Researcher: The target is an acyl-CoA thioester hydrolase from Kurthia, possibly just one domain of it, and the binder is a nanobody.

Target sequence: MLPAYIEDVQTWLADFYYFEDIKVRFCETDLFGHMNNTVPFIYFEQVRTAYMENSGLMAQELEPGVFGVPVMANLHCDYVQQAYYNDVLKVGVKIARIGRSSIDMHYVALKGQEIIFTGTSTVVQMNKNTGKSIAFNNEQLESLTGTVK

Starting nanobody: QVQLVESGGGSVQAGGSLRLSCAASGRTSSFHRMAWFRQAPGKERENVAVISLAIDFTYYAESVKGRFTISRDNAKNTVYLQMNSLKPEDTAVYYCAADSRRFASALEPESYDYWGQGTQVTVSS

The predicted pose of the binder on its target:
């Protein structure tokens, strides 16, 4: 059963375009020979960071001295099938929604054509001094929605 | 710069087959998806099929599932649409499109940055 944030699997998958191949390491498996249930969050972080760097978004949101910093508000994983040592997963990330001061991101991990796990996260732009959220400005919105060069 | 050129259109009897090609040239390395759309007279442009360039994933409109196959040749930067069991309602101008946007919906025409000029497909009874 797929989670509620996936209304239609085919159209949801069609929106993904950024993937990384990640090979499941021995140290990432548990006593039962399966990928440990905490490992997907590491893969989500890896693909999210690379996606943001390749999009140019990291330079604005992570630079020291800039008032707004990205803060993870939540991370979520839904386990669909097991993964094992030496499996090669294609782990994808996409922006699912752009809010006033936040971004909802969705994740998928594929082995061949089969979904192994999915996930979501919300990243909020926050003032590091006050702890309050900061709306995206027009330049940031253009970076989030623009054409990849 | 970027240019998409469709070919392979024409006239065919119902039940027949055609194969469309879309050759991409220019800066194609940023493409995320390529797709076929079609527009019949008096109707809006609609998605026919999508292929993800990052993974082996394809999507088909319900009206063409099981009859049409989208595929690609990475070495030639070419996308194909094999159309089998053609029906008169498949008559339309078929357009190739490519997308390189960060935040876009794969099925919506406004999400695609690059378009071909179209090729006519006519299916007679």
């Amino acid at each position: 059963m797929l989670p509620a944030y996936i209304e239609d699997v085919q159209t949801w998958l069609a929106d993904f375009y950024y993937f990384e191949d990640i090979k499941v390491r021995f140290c990432e498996t548990d006593l039962f020979g399966h990928m440990n249930n905490t490992v997907p969050f590491i893969y989500f972080e890896q693909v999210r960071t690379a996606y943001m760097e390749n999009s140019g978004l990291m330079a604005q949101e992570l630079e020291p001295g800039v008032f707004g910093v990205p803060v993870m508000a939540n991370l979520h994983c839904d386990y669909v099938q097991q993964a094992y040592y030496n499996d090669v997963l294609k782990v994808g990330v996409k922006i699912a929604r752009i809010g006033r001061s936040s971004i909802d991101m969705h994740y998928v991990a594929l082995k061949g054509q089969e979904i192994i796990f999915t996930g979501t996260s919300t990243v909020v732009q926050m003032n590091k001094n006050t702890g309050k959220s900061i709306a995206f400005n027009n330049e940031q919105l253009e970076s989030l929605t623009g054409t990849v060069k | 710069q970027v240019q998409l050129v469709e070919s392979g259109g024409g006239s065919v009897q119902a039940g027949g087959s055609l194969r469309l090609s879309c050759a991409a040239s220019g800066r194609t390395s940023s493409f995320h998806r390529m797709a076929w759309f079609r527009q019949a007279p008096g109707k809006e442009r609609e998605n026919v099929a999508v292929i993800s360039l990052a993974i082996d994933f394809t999507y088909y409109a319900e009206s063409v599932k099981g009859r049409f196959t989208i595929s690609r040749d990475n070495a030639k930067n070419t996308v194909y649409l094999q159309m089998n069991s053609l029906k008169p309602e498949d008559t339309a101008v078929y357009y190739c499109a490519a997308d390189s946007r960060r935040f876009a919906s794969a099925l919506e025409p406004e999400s695609y940055d690059y378009w071909g000029q179209g090729t006519q497909v006519t299916v007679s009874s």

Where is the site?

Modeller: It spans the target's N-terminal helix around Ala14, the stretch from Phe16 to Phe19, a strand from Ile95 to Ile98, and the C-terminal tail around Val148. Numbering runs sequentially along each chain, without an antibody scheme. Every structure and outcome here is computed rather than measured.

Researcher: Each mutation is in the binder, and each variant is compared with the reference, the best design so far. With Ser52Phe, would the complex be more or less stable?

Modeller: Far less stable, by prediction. Ser52 in CDR2 only grazes the target's Phe16, and with phenylalanine there no reliable binding arrangement emerges. The ring is probably too bulky for the space. The starting design remains the reference.

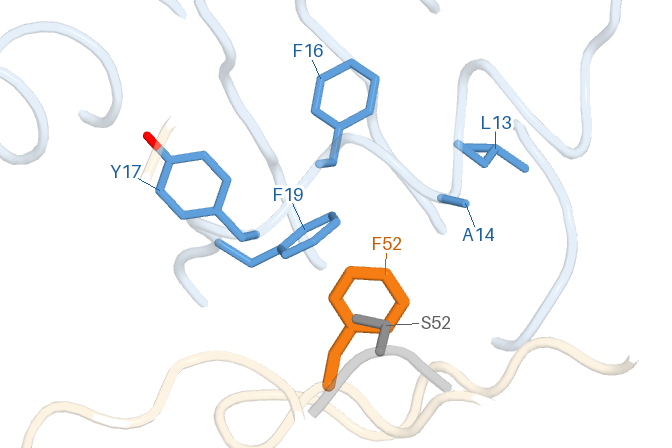
Ser52Phe is shown near the target's Ala14, Phe16 and Tyr17, with the old side chain gray, the new one orange and target residues blue. Throughout, dashed lines are the polar contacts of just the one model drawn; the text counts only contacts that most of the models share.

Researcher: Is His32Asn/Asp56Gly harmful or helpful?

Modeller: Roughly neutral in the prediction, so neither is kept. In CDR1, His32 rests against the target's Tyr17 and Val148, while the smaller asparagine retains only Tyr17. In CDR2, Asp56 brushes the target's Gln113 and glycine makes no lasting contact.

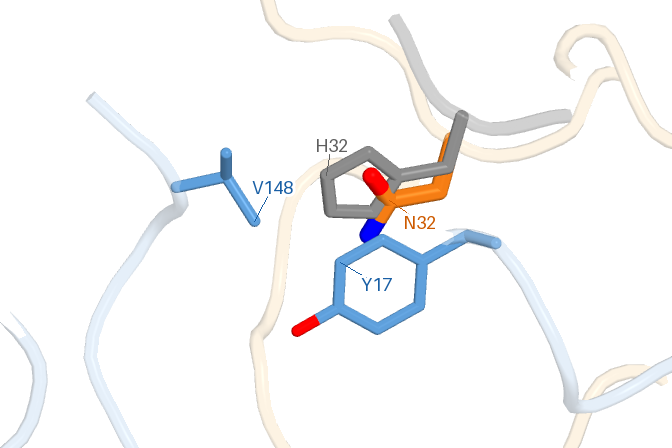
His32Asn is shown with the target's Tyr17 and Val148.

Researcher: Does Phe57Tyr make the binder less effective?

Modeller: No, it is predicted to bind more effectively, and it becomes the reference. This CDR2 ring still lies against Gln10, Leu13 and Ala14 of the target helix, and now hydrogen-bonds to the Gln10 backbone. The binder's framework Lys65 also gains a hydrogen bond to Gln10. The hydroxyl plausibly adds a polar anchor without costing any packing.

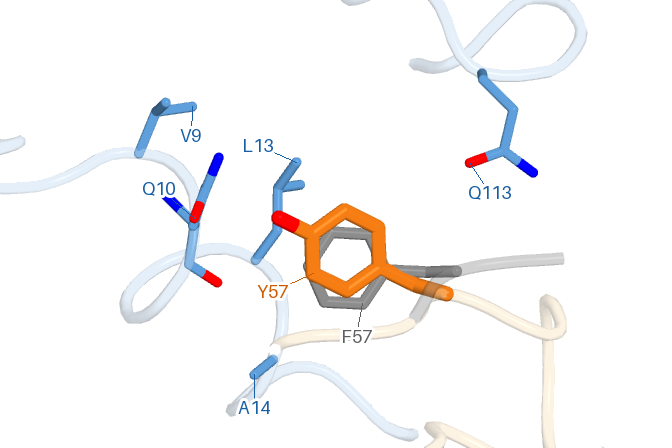
Phe57Tyr is shown with the target's Gln10, Leu13 and Ala14.

Researcher: True or false: Arg101Tyr would favor binding.

Modeller: False; it is predicted to disfavor binding strongly, and is dropped. Arg101 in CDR3 skims the target's Tyr17 and tail, whereas tyrosine presses against Gly146 and Thr147. The binder's Arg33 gains a salt bridge to the target's Asp15, but His32 loses its contact with Val148, and Ser100 and Arg102 lose their backbone hydrogen bonds to Val148 and Gly146. The rigid ring seems to push the tail out of place.

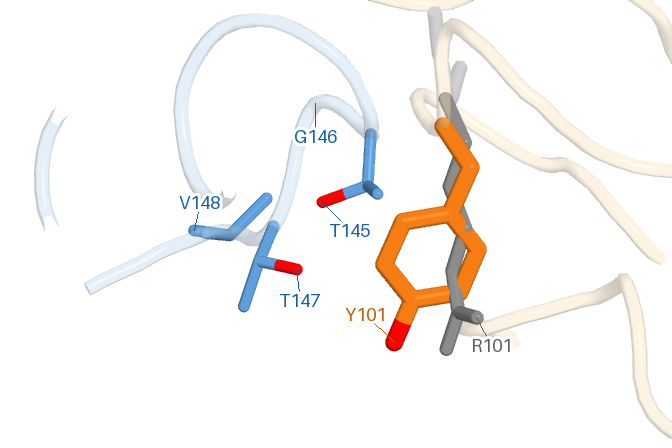
Arg101Tyr is shown with the target's Thr145 through Val148.

Researcher: Does Ser105Arg weaken or strengthen binding?

Modeller: It strengthens predicted binding and joins Tyr57 in the reference. Ser105 in CDR3 hardly reaches the target's Asp15, while arginine extends to hydrogen-bond with the Ala96 backbone. The binder's Ser52 gains a hydrogen bond to the Phe16 backbone, and Arg102 bonds to the target's Ser55 backbone and touches its Leu57. A long, positive side chain may suit this spot near an aspartate.

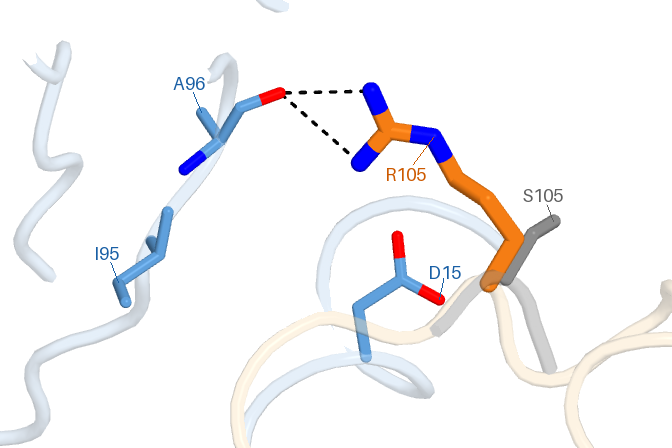
Ser105Arg is shown with the target's Asp15, Ile95 and Ala96.

Researcher: Would His32Thr leave the complex more or less stable?

Modeller: Less stable in the model, so His32 stays. Threonine touches the same target residues, Tyr17 and Val148, and the only loss is between the binder's Arg102 and the target's Leu57. The contacts don't clearly explain the drop.

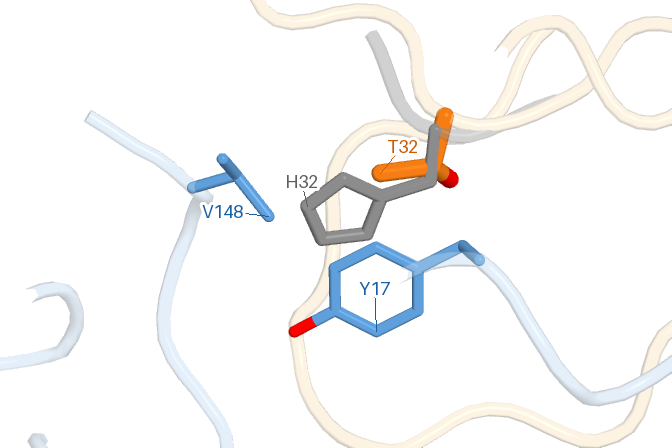
His32Thr is shown with the target's Tyr17 and Val148.

Researcher: Is His32Asn/Ser52Val harmful or helpful?

Modeller: Helpful, according to the prediction, and both enter the reference. Asn32 again keeps the target's Tyr17 and lets go of Val148. Val52 trades serine's hydrogen bond to Phe16 for nonpolar contact with Ala14, and the binder's Arg102 now rests on Thr147. Valine may fit a space too small for phenylalanine, but neither mutation appears alone, so the gain belongs to the pair.

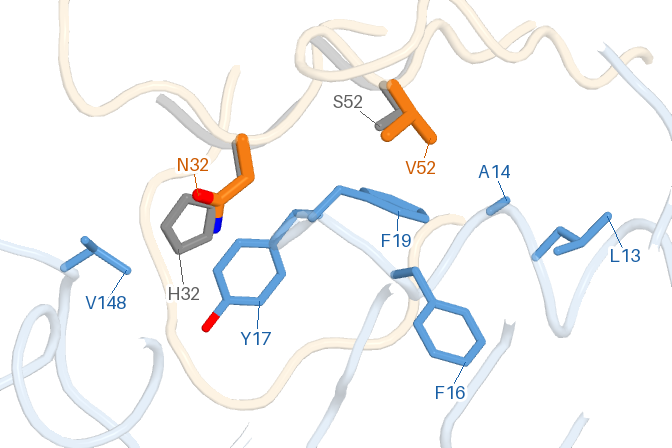
His32Asn/Ser52Val is shown with the target's Ala14, Phe16, Tyr17 and Val148.

Researcher: Does Ser100Arg make the binder less effective?

Modeller: No, predicted binding is about equally effective, and Ser100 stays. This CDR3 residue pairs backbone to backbone with the target's Val148. Arginine preserves that bond and adds contact with Thr147, to no evident benefit.

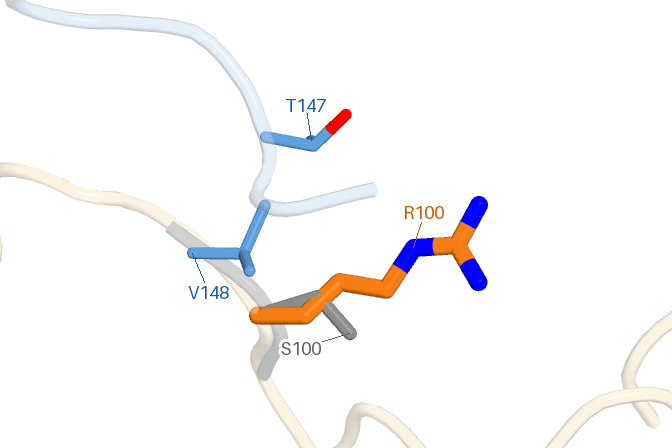
Ser100Arg is shown with the target's Thr147 and Val148.

Researcher: True or false: Ser100Thr would favor binding.

Modeller: False; predicted binding is essentially unaffected, and the reference stands. The bond to Val148 persists, though the binder's Arg102 slips off the target's Leu144. A main-chain bond presumably explains why these different side chains all serve.

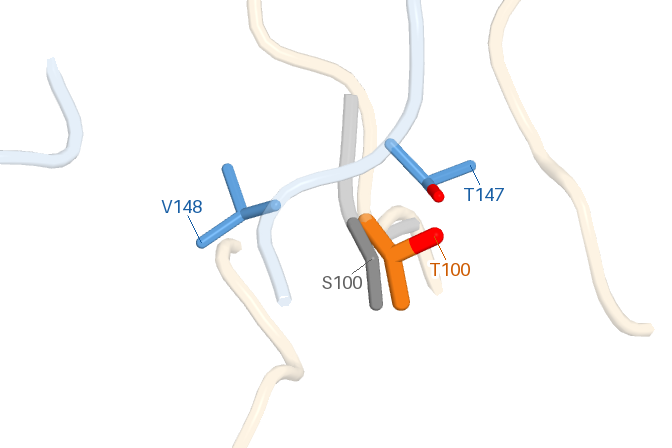
Ser100Thr is shown with the target's Thr147 and Val148.

Researcher: Does Ala54Met/Arg101Asn weaken or strengthen binding?

Modeller: Neither; modelled binding holds steady, and the pair is left out. In CDR2, Ala54 only grazes the target's Tyr17 and Phe19, while methionine lies against Tyr18 and Phe19. Asn101 skims the tail as arginine does, which suggests that the trouble with tyrosine is its ring rather than the lost charge.

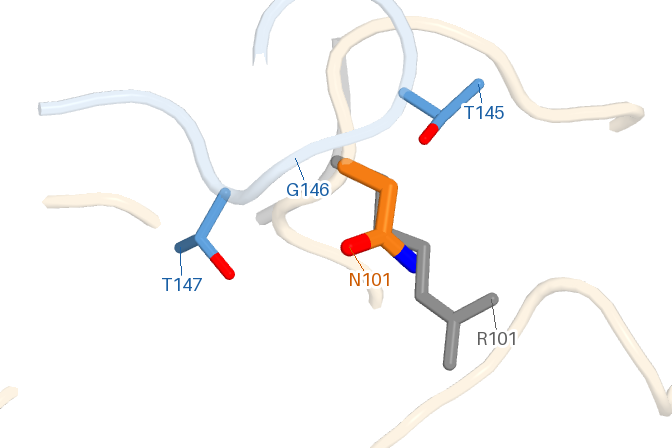
Arg101Asn is shown with the target's Thr145, Gly146 and Thr147.

Researcher: With Arg105Lys, would the complex be more or less stable?

Modeller: About equally stable by prediction, so Arg105 remains. Lysine loses the hydrogen bond to the target's Ala96 and only brushes it and Asp15. The binder's Arg102 gains a backbone hydrogen bond to Tyr51 and loses contact with Leu144. Length or positive charge may therefore matter more at 105 than the Ala96 bond.

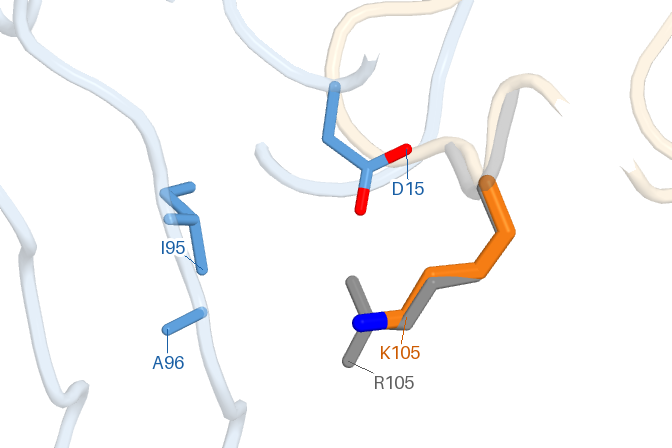
Arg105Lys is shown with the target's Asp15, Ile95 and Ala96.

Researcher: Is Ser100Thr/Asp113Asn harmful or helpful?

Modeller: Neither, the prediction says, and the reference is unchanged. Thr100 keeps the backbone bond to the target's Val148. The binder's residue 113, in CDR3, hardly meets Thr147 in either form, so its charge seems to matter little.

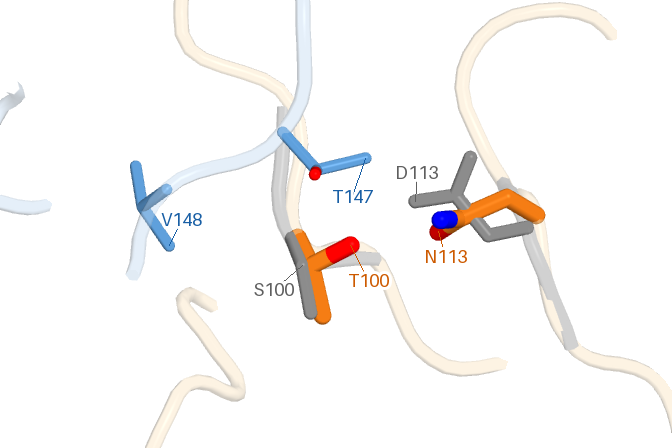
Ser100Thr/Asp113Asn is shown with the target's Thr147 and Val148.

Researcher: Does Tyr57Phe/Ala104Ser make the binder less effective?

Modeller: No, it is expected to bind about as well, and it isn't adopted. Phe57 keeps the helix packing, but the hydrogen bonds from residue 57 and Lys65 to the target's Gln10 disappear. Residue 104 in CDR3 grazes Asp15 either way, while Arg102 gains a backbone bond to Tyr51 and packing against Gly146. Those gains may compensate, or the hydroxyl may matter less in this background; the pair can't tell us which.

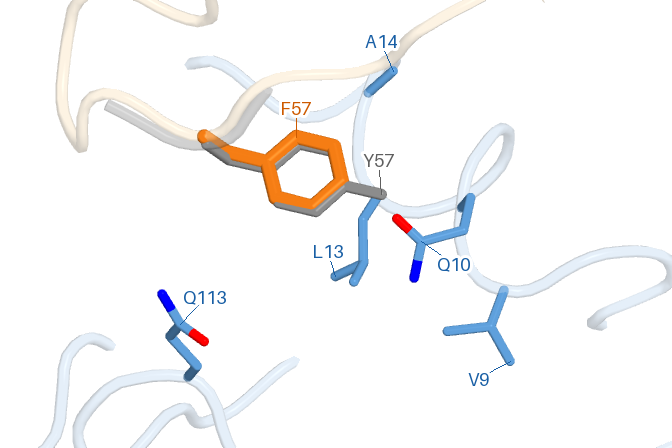
Tyr57Phe is shown with the target's Gln10, Leu13 and Ala14.

Researcher: True or false: Phe103Tyr would favor binding.

Modeller: False; computed binding is about the same, and Phe103 stays. Either ring at this CDR3 position lies against the target's Ile95 through Ile98 and Thr145. The hydroxyl finds no hydrogen-bond partner, so the ring probably does the work.

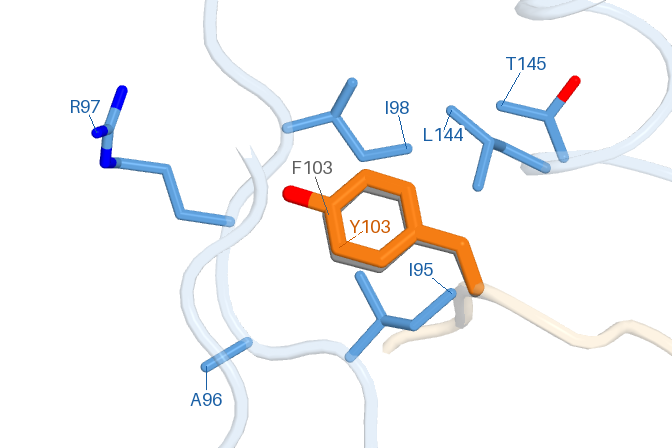
Phe103Tyr is shown with the target's Ile95 through Ile98 and Thr145.

Researcher: Does Tyr59Phe weaken or strengthen binding?

Modeller: Neither; predicted binding is steady, and Tyr59 is retained. Both rings sit against the target's Gln10 and Thr11, so the hydroxyl of this CDR2 residue looks dispensable.

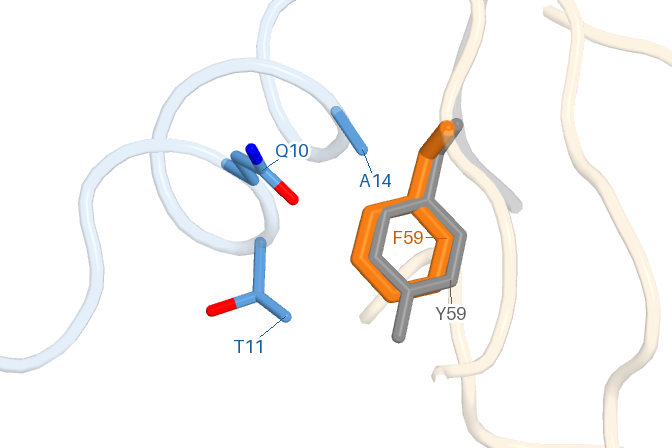
Tyr59Phe is shown with the target's Gln10, Thr11 and Ala14.

Researcher: Would Ser30Ala leave the complex more or less stable?

Modeller: About equally stable in the model, so Ser30 stays. Serine and alanine alike only brush the target's Val148 from CDR1, leaving little to gain or lose.

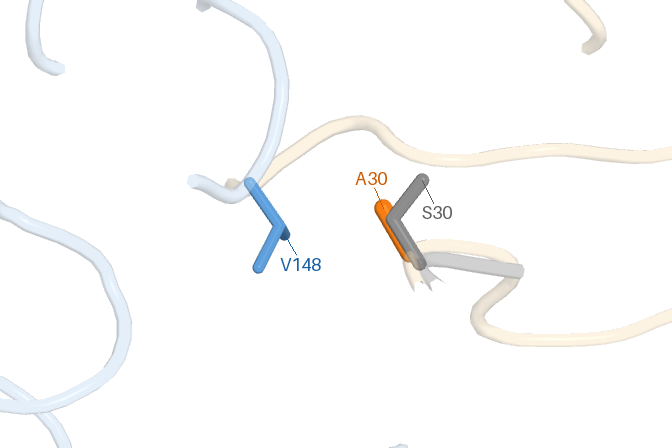
Ser30Ala is shown with the target's Val148.

Researcher: Which design comes out best overall?

Modeller: The one carrying His32Asn/Ser52Val/Phe57Tyr/Ser105Arg. It is predicted to bind far better than the starting design, with a confidently modelled interface.

Final nanobody: QVQLVESGGGSVQAGGSLRLSCAASGRTSSFNRMAWFRQAPGKERENVAVIVLAIDYTYYAESVKGRFTISRDNAKNTVYLQMNSLKPEDTAVYYCAADSRRFARALEPESYDYWGQGTQVTVSS

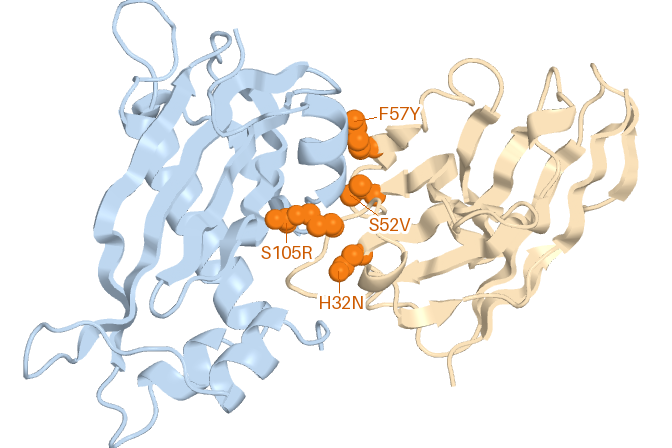
The final complex is shown with the target pale blue, the binder pale orange and the side chains that differ from the start as orange spheres.

Researcher: What does this target want from a binder?

Modeller: The predictions favor a CDR3 that holds the target's tail and strand together with its helix. The binder's residues 100 and 102 bond backbone to backbone with Val148 and Gly146, and Arg102 also reaches the backbones of Ser55, Ser143 and Thr147. An aromatic ring suits 103, against Ile95 through Ile98, and a long, positive side chain suits 105.

Along the target helix, they favor rings at binder positions 57 and 59, with tyrosine preferred at 57 when changed alone, and a compact valine at 52 paired with asparagine at 32. The binder's Arg33, Ala106 and Leu107 also contact this helix, and Ile55 covers the target's Phe19 and Lys90. Those residues and Arg102 are never varied, so their importance is inferred from contacts alone.

The changes at 30, 54, 56, 100, 104 and 113 bring no predicted gain, alone or in their pairings. The predictions argue against phenylalanine at 52, threonine at 32 and tyrosine at 101, where a bulky ring appears to break the backbone pairing with the target's tail.